Researcher: The target is a (2Fe-2S) ferredoxin domain-containing protein from Rhodospirillales: MPEDPPPFFDHHVFVCTNKGGCADEGSKKLAKHMKSQAKAMGLKRVRVNTTGCMGRCKFGPVFAVYPEGVWYSPQDRDDVEEILATHLRDGGRVERLMLPGRKR

The starting binder is a nanobody, numbered sequentially along its chain: EVQLVESGGGLVQPGGSLRLSCTASGMSFILLSMGWYRQAPGNQRELAATIYSDGDTDYADSVKGRFTISRDKNTVYLQMNSLKPEDTAVYYCHLLALDSYRRLRRYWGQGTQVTVSS

Structure prediction before any mutation:
């Protein structure tokens, strides 16, 4: 097996766009906002990609941040901006937006 | 265990085409993306193309307009057209997935040689 390449990003954010769940709650709009605002803030090593279901759609929009493994449910543009500033820029966490531990 | 089975590489003349395929098998993963990275001798491995499970795609600038990635369930395809000598590399299938504990997992194929030569 080849060795993994060096990390391309300090943070990779995966945004659920499951058609019957997360997407109905505006997740694509929030992902676009996060991409735009990360660029405006000069966060060069931040990647935001949409993807299909990640298994937590009942919480509404789901943003999973790696490598940290922190999952958020931002509800609006202001929530996305807080994640960007507090977590991705400053290294903290936005605890009020964090999803609870694994549930069925 | 997750396994990636690649096919489709080979030798082709400049301007030619190849189609790579890669099938993922194994237990209990949530697919986030599949795609290919490539590595020429003496260079770092670089992204060629990625497709996410919702159909979104990313391409390296050097292959845009010439390569097309597509996916059918756990099989990903890379159509490589208008091949150039600079495309000569080992192409590694890449799977990005979540396990049942929400850990991010990366899986690589064994690699397939693509050689573009006059």
């Amino acid at each position: 097996m080849p060795e993994d390449p060096p990390p391309f990003f300090d943070h990779h954010v995966f945004v659920c766009t499951n058609k019957g769940g997360c997407a109905d709650e505006g997740s694509k709009k929030l992902a676009k906002h996060m991409k735009s605002q990360a660029k405006a803030m000069g966060l060069k090593r931040v990647r935001v990609n949409t993807t299909g279901c990640m298994g937590r759609c009942k919480f509404g929009p789901v943003f999973a941040v790696y490598p940290e493994g922190v999952w958020y449910s931002p509800q609006d543009r202001d929530d996305v901006e807080e994640i960007l500033a507090t977590h991705l820029r400053d290294g903290g966490r936005v605890e009020r937006l964090m999803l609870p531990g694994r549930k069925r | 265990e997750v396994q990636l089975v690649e096919s489709g590489g080979g030798l082709v003349q400049p301007g030619g085409s190849l189609r790579l395929s890669c099938t993922a098998s194994g237990m209990s993963f949530i697919l986030l993306s599949m795609g290919w990275y490539r590595q020429a001798p003496g260079n770092q491995r670089e992204l060629a193309a990625t497709i996410y499970s919702d159909g979104d795609t990313d391409y390296a600038d050097s292959v845009k307009g010439r390569f097309t990635i597509s996916r059918d369930k756990n099989t990903v395809y890379l159509q490589m057209n208008s091949l150039k000598p600079e495309d000569t590399a080992v192409y590694y299938c890449h799977l990005l997935a979540l396990d049942s504990y929400r850990r991010l997992r990366r899986y690589w194929g064994q690699g397939t040689q693509v050689t573009v030569s006059s």

Where do they meet?

Modeller: Every structure and binding outcome here comes from computation rather than experiment. The nanobody covers several target strands and nearby loops. Its Ile30 and Leu32 in CDR1, with Leu96, Leu98 and Leu104 in CDR3, lie on a hydrophobic patch of target Phe14, Met54, Tyr66 and Trp71. CDR2 meets a polar stretch including target Arg47, Asn49, Thr50 and Thr51, while framework Tyr37 and Trp108 touch the target's N-terminal loop. This design is the parent until a mutant is predicted to beat it.

Researcher: How would D58N+L96N change the interaction with the target?

Modeller: It would weaken it greatly, by prediction. Binder Asp58 forms a salt bridge with target Arg47, and Leu96 rests on target Phe14. Asparagines remove both the charge and the hydrophobic surface, so either could matter. The mutant has no reliable pose, which leaves only inference from the parent's contacts.

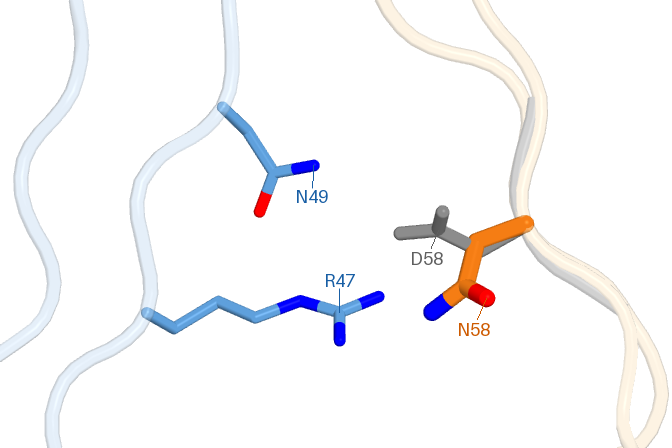
D58N overlaid on the parent's pose, with the old side chain gray, the new one orange, and target Arg47 and Asn49 blue. Throughout, dashed lines are the polar contacts of just the one model drawn; some don't hold up in repeat predictions, and the text doesn't count them.

Researcher: Is D58G+L98T a stronger binder, a weaker binder, or no change?

Modeller: A much weaker binder is predicted, with no settled pose. Glycine cannot pair with target Arg47, and threonine probably covers target Met54, Tyr66 and Trp71 less well than the larger, nonpolar leucine.

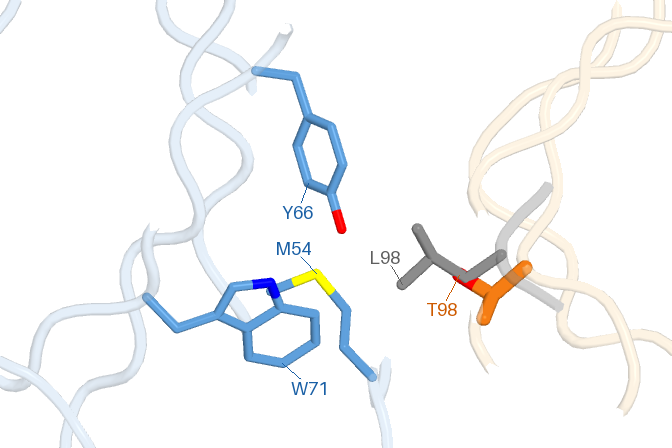
L98T overlaid on the parent's pose beside target Met54, Tyr66 and Trp71.

Researcher: What does L32F+D54H do to recognition?

Modeller: Predicted recognition suffers badly. Binder Leu32 touches target Phe14 and Met54, while Asp54 in CDR2 hydrogen-bonds to target Thr17, Thr50 and the Thr51 backbone. The rings may crowd these spots, though their placement is uncertain.

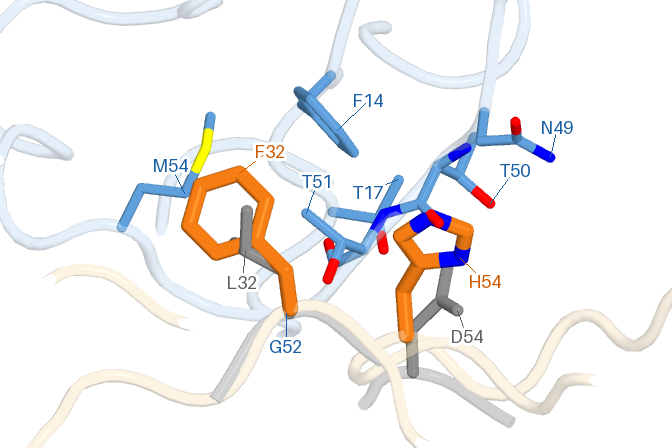
L32F+D54H overlaid on the parent's pose near target Phe14, Thr17, Thr50 and Met54.

Researcher: How would R102T+R106F, both in CDR3, change the interaction?

Modeller: It would strengthen it in the model, so this becomes the parent. Binder Thr102 keeps the backbone hydrogen bond to target Tyr66 and the packing on target Trp71 and Arg102, while removing a positive charge near target Arg56. Binder Phe106 lies against target Asp4 and Pro5, where arginine only grazes Asp4.

Less repulsion or added packing could explain the gain. The pose also shifts: among other changes, binder Tyr52 gains target His12 and Arg47, and binder Leu32 leaves target Met54.

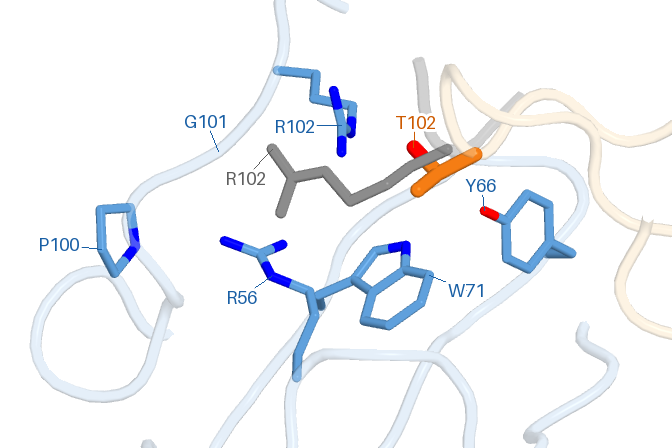
R102T beside target Arg56, Tyr66, Trp71 and Arg102.

Researcher: Sort Y52D+Y101L+F106V: stronger, weaker or no change.

Modeller: Much weaker, as modelled, with no dependable pose. Aspartate removes the CDR2 ring lying against target His12, Arg47 and Asn49, a plausible cost. Valine offers target Asp4 and Pro5 less surface, while Tyr101 in CDR3 has only a glancing contact with target Arg102 to lose.

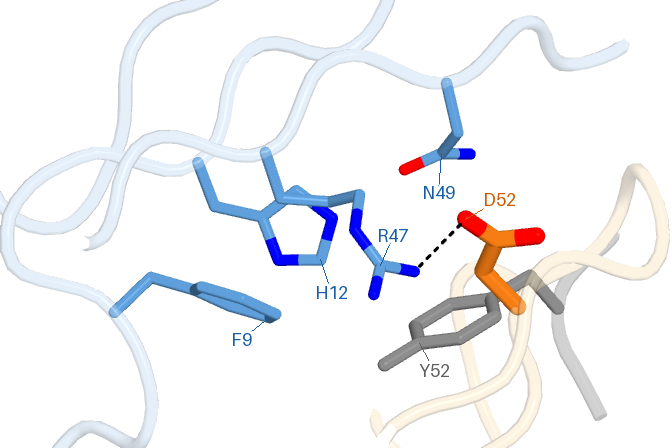
Y52D beside target His12, Arg47 and Asn49.

Researcher: How does L98Q+T102N affect recognition?

Modeller: Computed recognition suffers greatly, and the pose is unresolved. Binder Leu98 and Thr102 both lean on target Trp71, and polar amides probably suit that aromatic surface poorly.

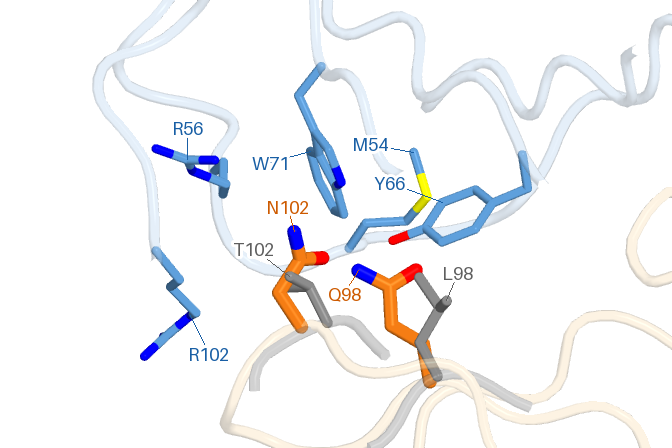
L98Q+T102N overlaid on the parent's pose near target Tyr66, Trp71 and Arg102.

Researcher: How would I30F+L32Y change the interaction?

Modeller: It is predicted to weaken it sharply. Binder Ile30 sits on target Met54, and Leu32 on target Phe14. No clear pose emerges, but aromatic rings may be too bulky for these CDR1 positions.

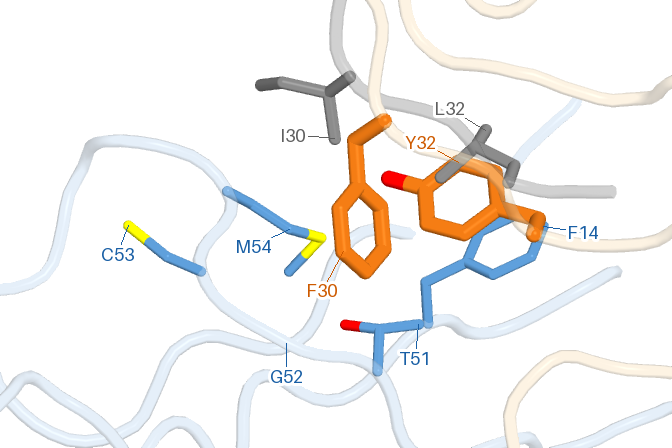
I30F+L32Y beside target Phe14, Thr51 and Met54.

Researcher: Is Y52K+L96I stronger, weaker or unchanged?

Modeller: Weaker, by prediction, with uncertain placement. Lysine replaces the ring beside target Arg47 with a positive charge, which could repel it. Binder Leu96 has no consistent contact in this parent, though isoleucine might alter the loop's shape.

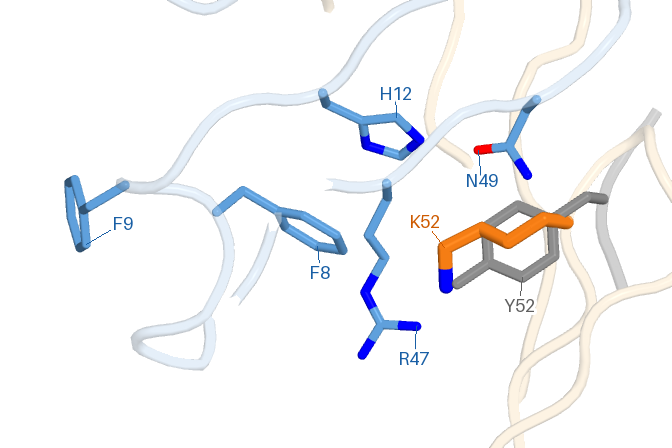
Y52K beside target His12, Arg47 and Asn49.

Researcher: Help me understand the effect of Y52D+D54L+L98F on recognition.

Modeller: Modelled recognition suffers heavily, leaving no trustworthy pose. The binder gives up the Tyr52 ring, and leucine cannot reproduce Asp54's hydrogen bonds to target Asn49 and the Thr50 backbone. Phenylalanine may also fit poorly against target Tyr66 and Trp71.

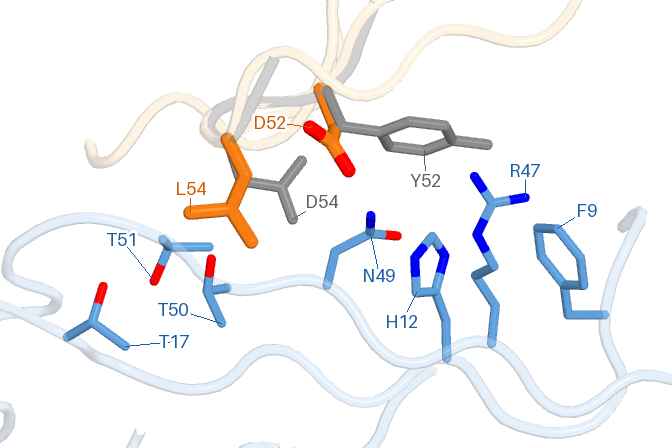
Y52D+D54L overlaid on the parent's pose near target His12, Arg47, Asn49 and Thr50.

Researcher: How would D56N+L98F+T102R change the interaction?

Modeller: It would weaken it, the prediction says. In this parent, Asp56 in CDR2 forms a salt bridge with target Arg47. The mutant neutralises that acid, enlarges binder position 98 and restores the arginine that starts out near target Arg56. Any could contribute, and the new contacts are unknown.

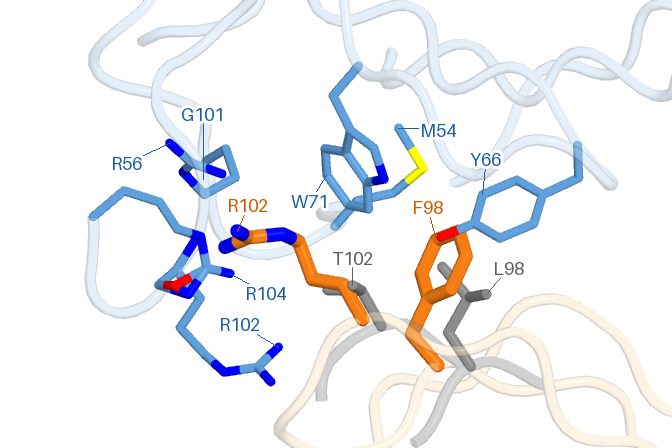
L98F+T102R beside target Arg56, Tyr66 and Trp71.

Researcher: Sort L32F+D54Y+L104S: stronger, weaker or no change.

Modeller: Far weaker in the model, without a reliable pose. Serine likely sacrifices binder Leu104's packing on target Tyr66, while the new rings may crowd target Phe14, Asn49 and Thr50.

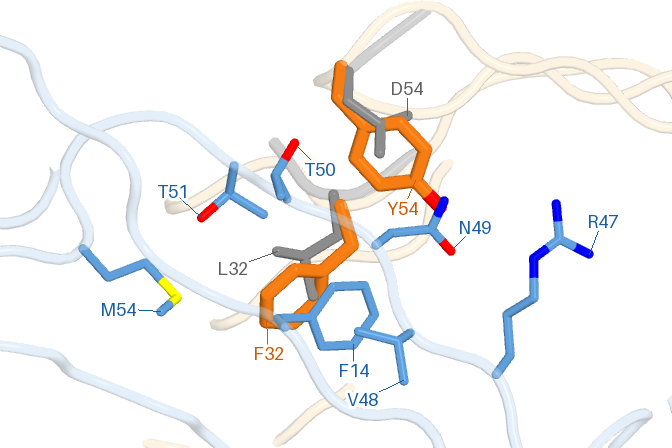
L32F+D54Y overlaid on the parent's pose near target Phe14, Asn49 and Thr50.

Researcher: What does D54E+D58E+L98N do to recognition?

Modeller: Predicted recognition suffers severely, and placement is unclear. The glutamates keep their charge, but extra length may misalign them with target Asn49 and Arg47. Alternatively, polar asparagine against target Tyr66 and Trp71 could account for the loss.

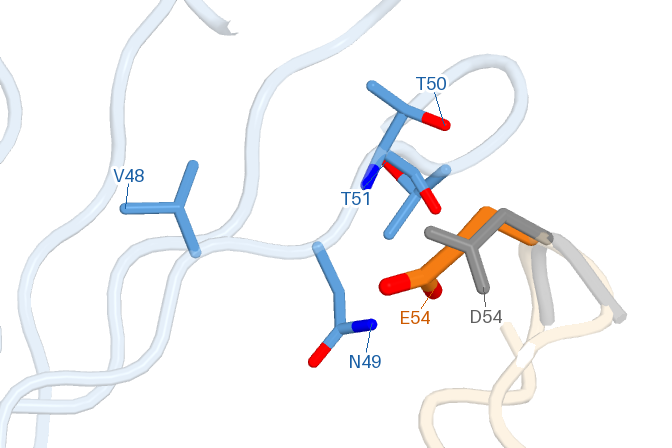
D54E overlaid on the parent's pose beside target Asn49, Thr50 and Thr51.

Researcher: How would D56L+L98H change the interaction?

Modeller: It is expected to weaken it greatly, with no firm pose. Leucine cannot keep the salt bridge to target Arg47, and histidine's polar ring is probably a poor substitute for leucine against target Tyr66 and Trp71.

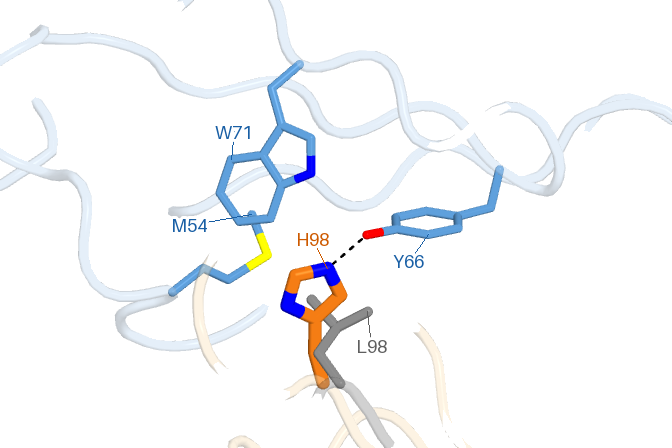
L98H beside target Met54, Tyr66 and Trp71.

Researcher: Is I30V+D56G+L98H stronger, weaker or unchanged?

Modeller: Much weaker, as computed, and the pose is undetermined. It again combines binder His98 with the loss of an acid facing target Arg47. Valine shortens the side chain on target Met54, but its effect cannot be separated.

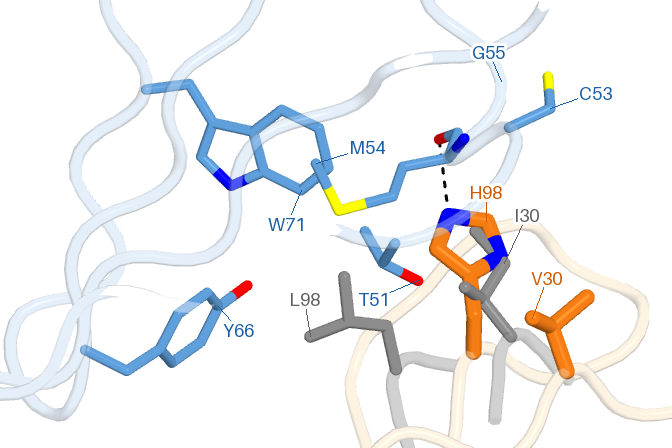
I30V+L98H beside target Met54, Tyr66 and Trp71.

Researcher: How does Y52W+D54Y+F106R affect recognition?

Modeller: Modelled recognition suffers greatly. Larger CDR2 rings may not fit around target Asn49, and arginine removes the ring resting on target Asp4 and Pro5. No dependable pose is available to confirm either reading.

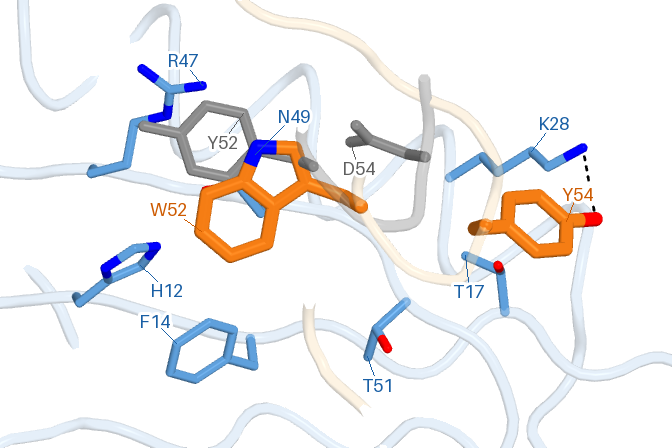
Y52W+D54Y beside target His12, Arg47, Asn49 and Thr51.

Researcher: How would D54S+F106N change the interaction?

Modeller: It would strengthen it, by prediction, and both mutations carry forward. Binder Ser54 gives up aspartate's bond to target Asn49, but hydrogen-bonds to the side chain and backbone of target Thr50 and touches Thr51. Binder Asn106 makes no consistent contact, so a ring there is dispensable.

As the pose shifts, binder Leu32 regains target Met54, and binder Tyr52 and Ser53 hydrogen-bond to target Asn49 and the Gly52 backbone respectively, though Tyr52 leaves target Arg47. The small serine may let CDR2 settle better, but neither mutation is tested alone.

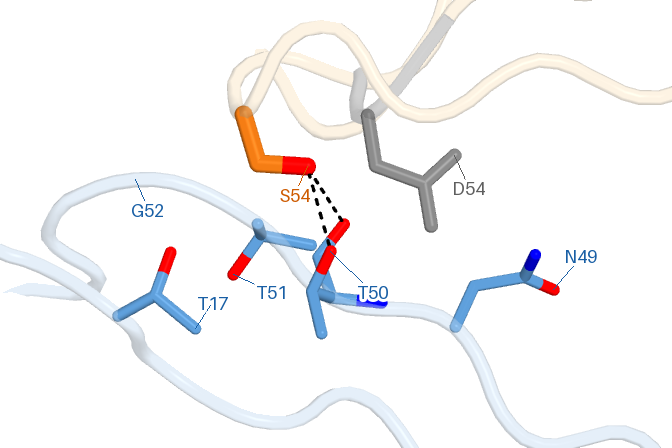
D54S beside target Asn49, Thr50 and Thr51.

Researcher: Sort S53Y+L98Y+T102F: stronger, weaker or no change.

Modeller: A far weaker binder is predicted, with no clear placement. Binder Ser53 lies against the target backbone at Gly52, while Leu98 and Thr102 meet target Tyr66 and Trp71. Large rings probably overfill these spaces.

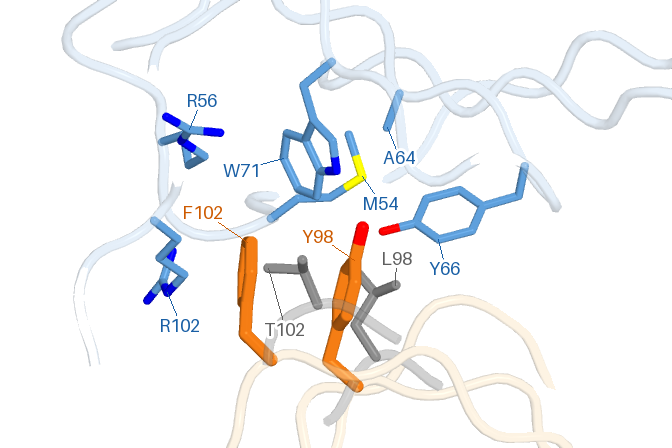
L98Y+T102F overlaid on the parent's pose near target Met54, Tyr66 and Trp71.

Researcher: What does F29Y+L32I+Y107F do to recognition?

Modeller: Predicted recognition improves, making this the parent. Binder Ile32 keeps leucine's contacts with target Phe14 and Met54 and adds Thr51, suggesting that different branching fits better at the same size. Binder positions 29 in CDR1 and 107 in CDR3 have no lasting target contact before or after, but could contribute indirectly.

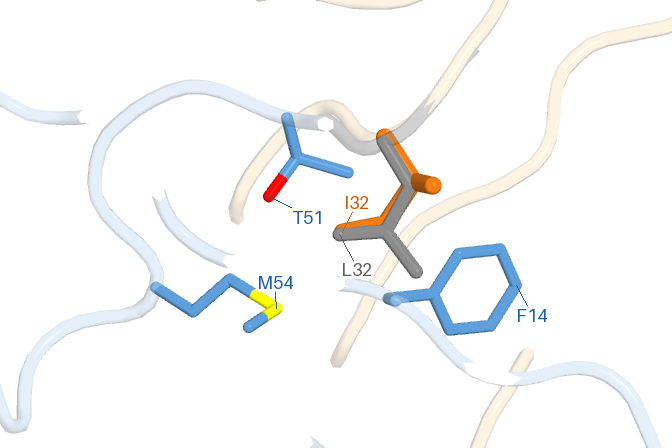
L32I beside target Phe14, Thr51 and Met54.

Researcher: How would Y52P+L104V change the interaction?

Modeller: It would weaken it greatly in the model, leaving the pose unresolved. Proline removes the ring on target His12 and Phe14, likely along with the hydrogen bond to Asn49, and may distort CDR2. Valine may fall short of target Phe14 and Tyr66, which binder Leu104 reaches.

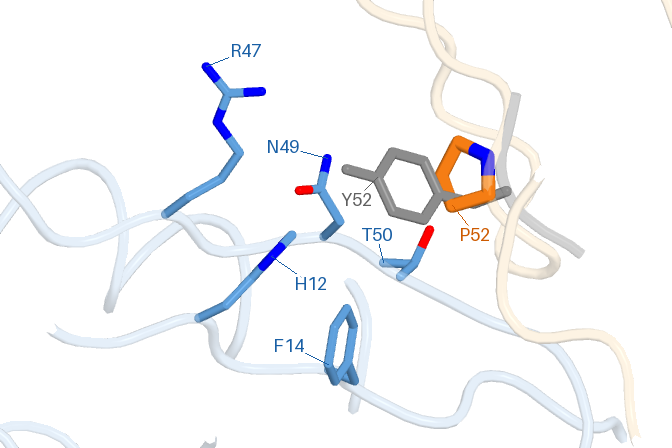
Y52P overlaid on the parent's pose beside target His12, Phe14 and Asn49.

Researcher: Which design comes out best?

Modeller: The one carrying F29Y+L32I+D54S+R102T+R106N+Y107F: EVQLVESGGGLVQPGGSLRLSCTASGMSYILISMGWYRQAPGNQRELAATIYSSGDTDYADSVKGRFTISRDKNTVYLQMNSLKPEDTAVYYCHLLALDSYTRLRNFWGQGTQVTVSS

It is predicted to bind far better than the start, with moderate confidence in the modelled interface.

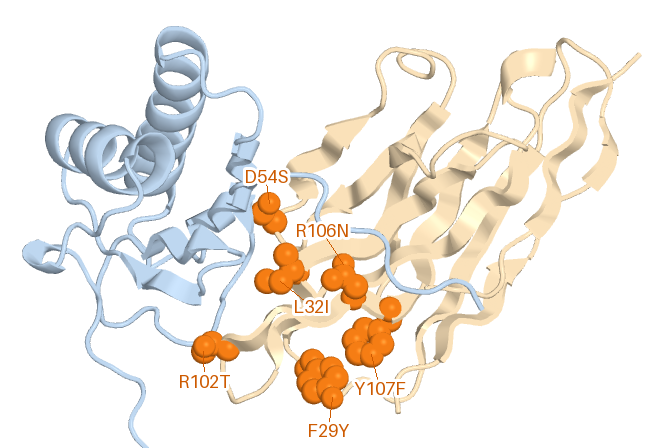
The final complex, with the target pale blue, the binder pale orange and side chains that differ from the start as orange spheres.

Researcher: What does this target want from a binder?

Modeller: The predictions favor medium-sized aliphatic side chains over target Phe14, Met54, Tyr66 and Trp71: isoleucine at binder positions 30 and 32, and leucine at 96, 98 and 104. Along the polar stretch, they favor binder Tyr52 for packing and hydrogen bonding, small serines at 53 and 54, and aspartates at 56 and 58 near target Arg47 and Asn49. Neutral threonine appears to suit binder position 102, while framework Tyr37 and Trp108, never varied, touch the target's N-terminal loop.

They disfavor mutants with aromatic bulk at binder positions 30, 32, 53 or 54, polar or aromatic replacements for Leu98, loss of Tyr52 or the acids at 56 and 58, or positive charge near target Arg56. Every mutant combines mutations, so each single-position preference remains an inference.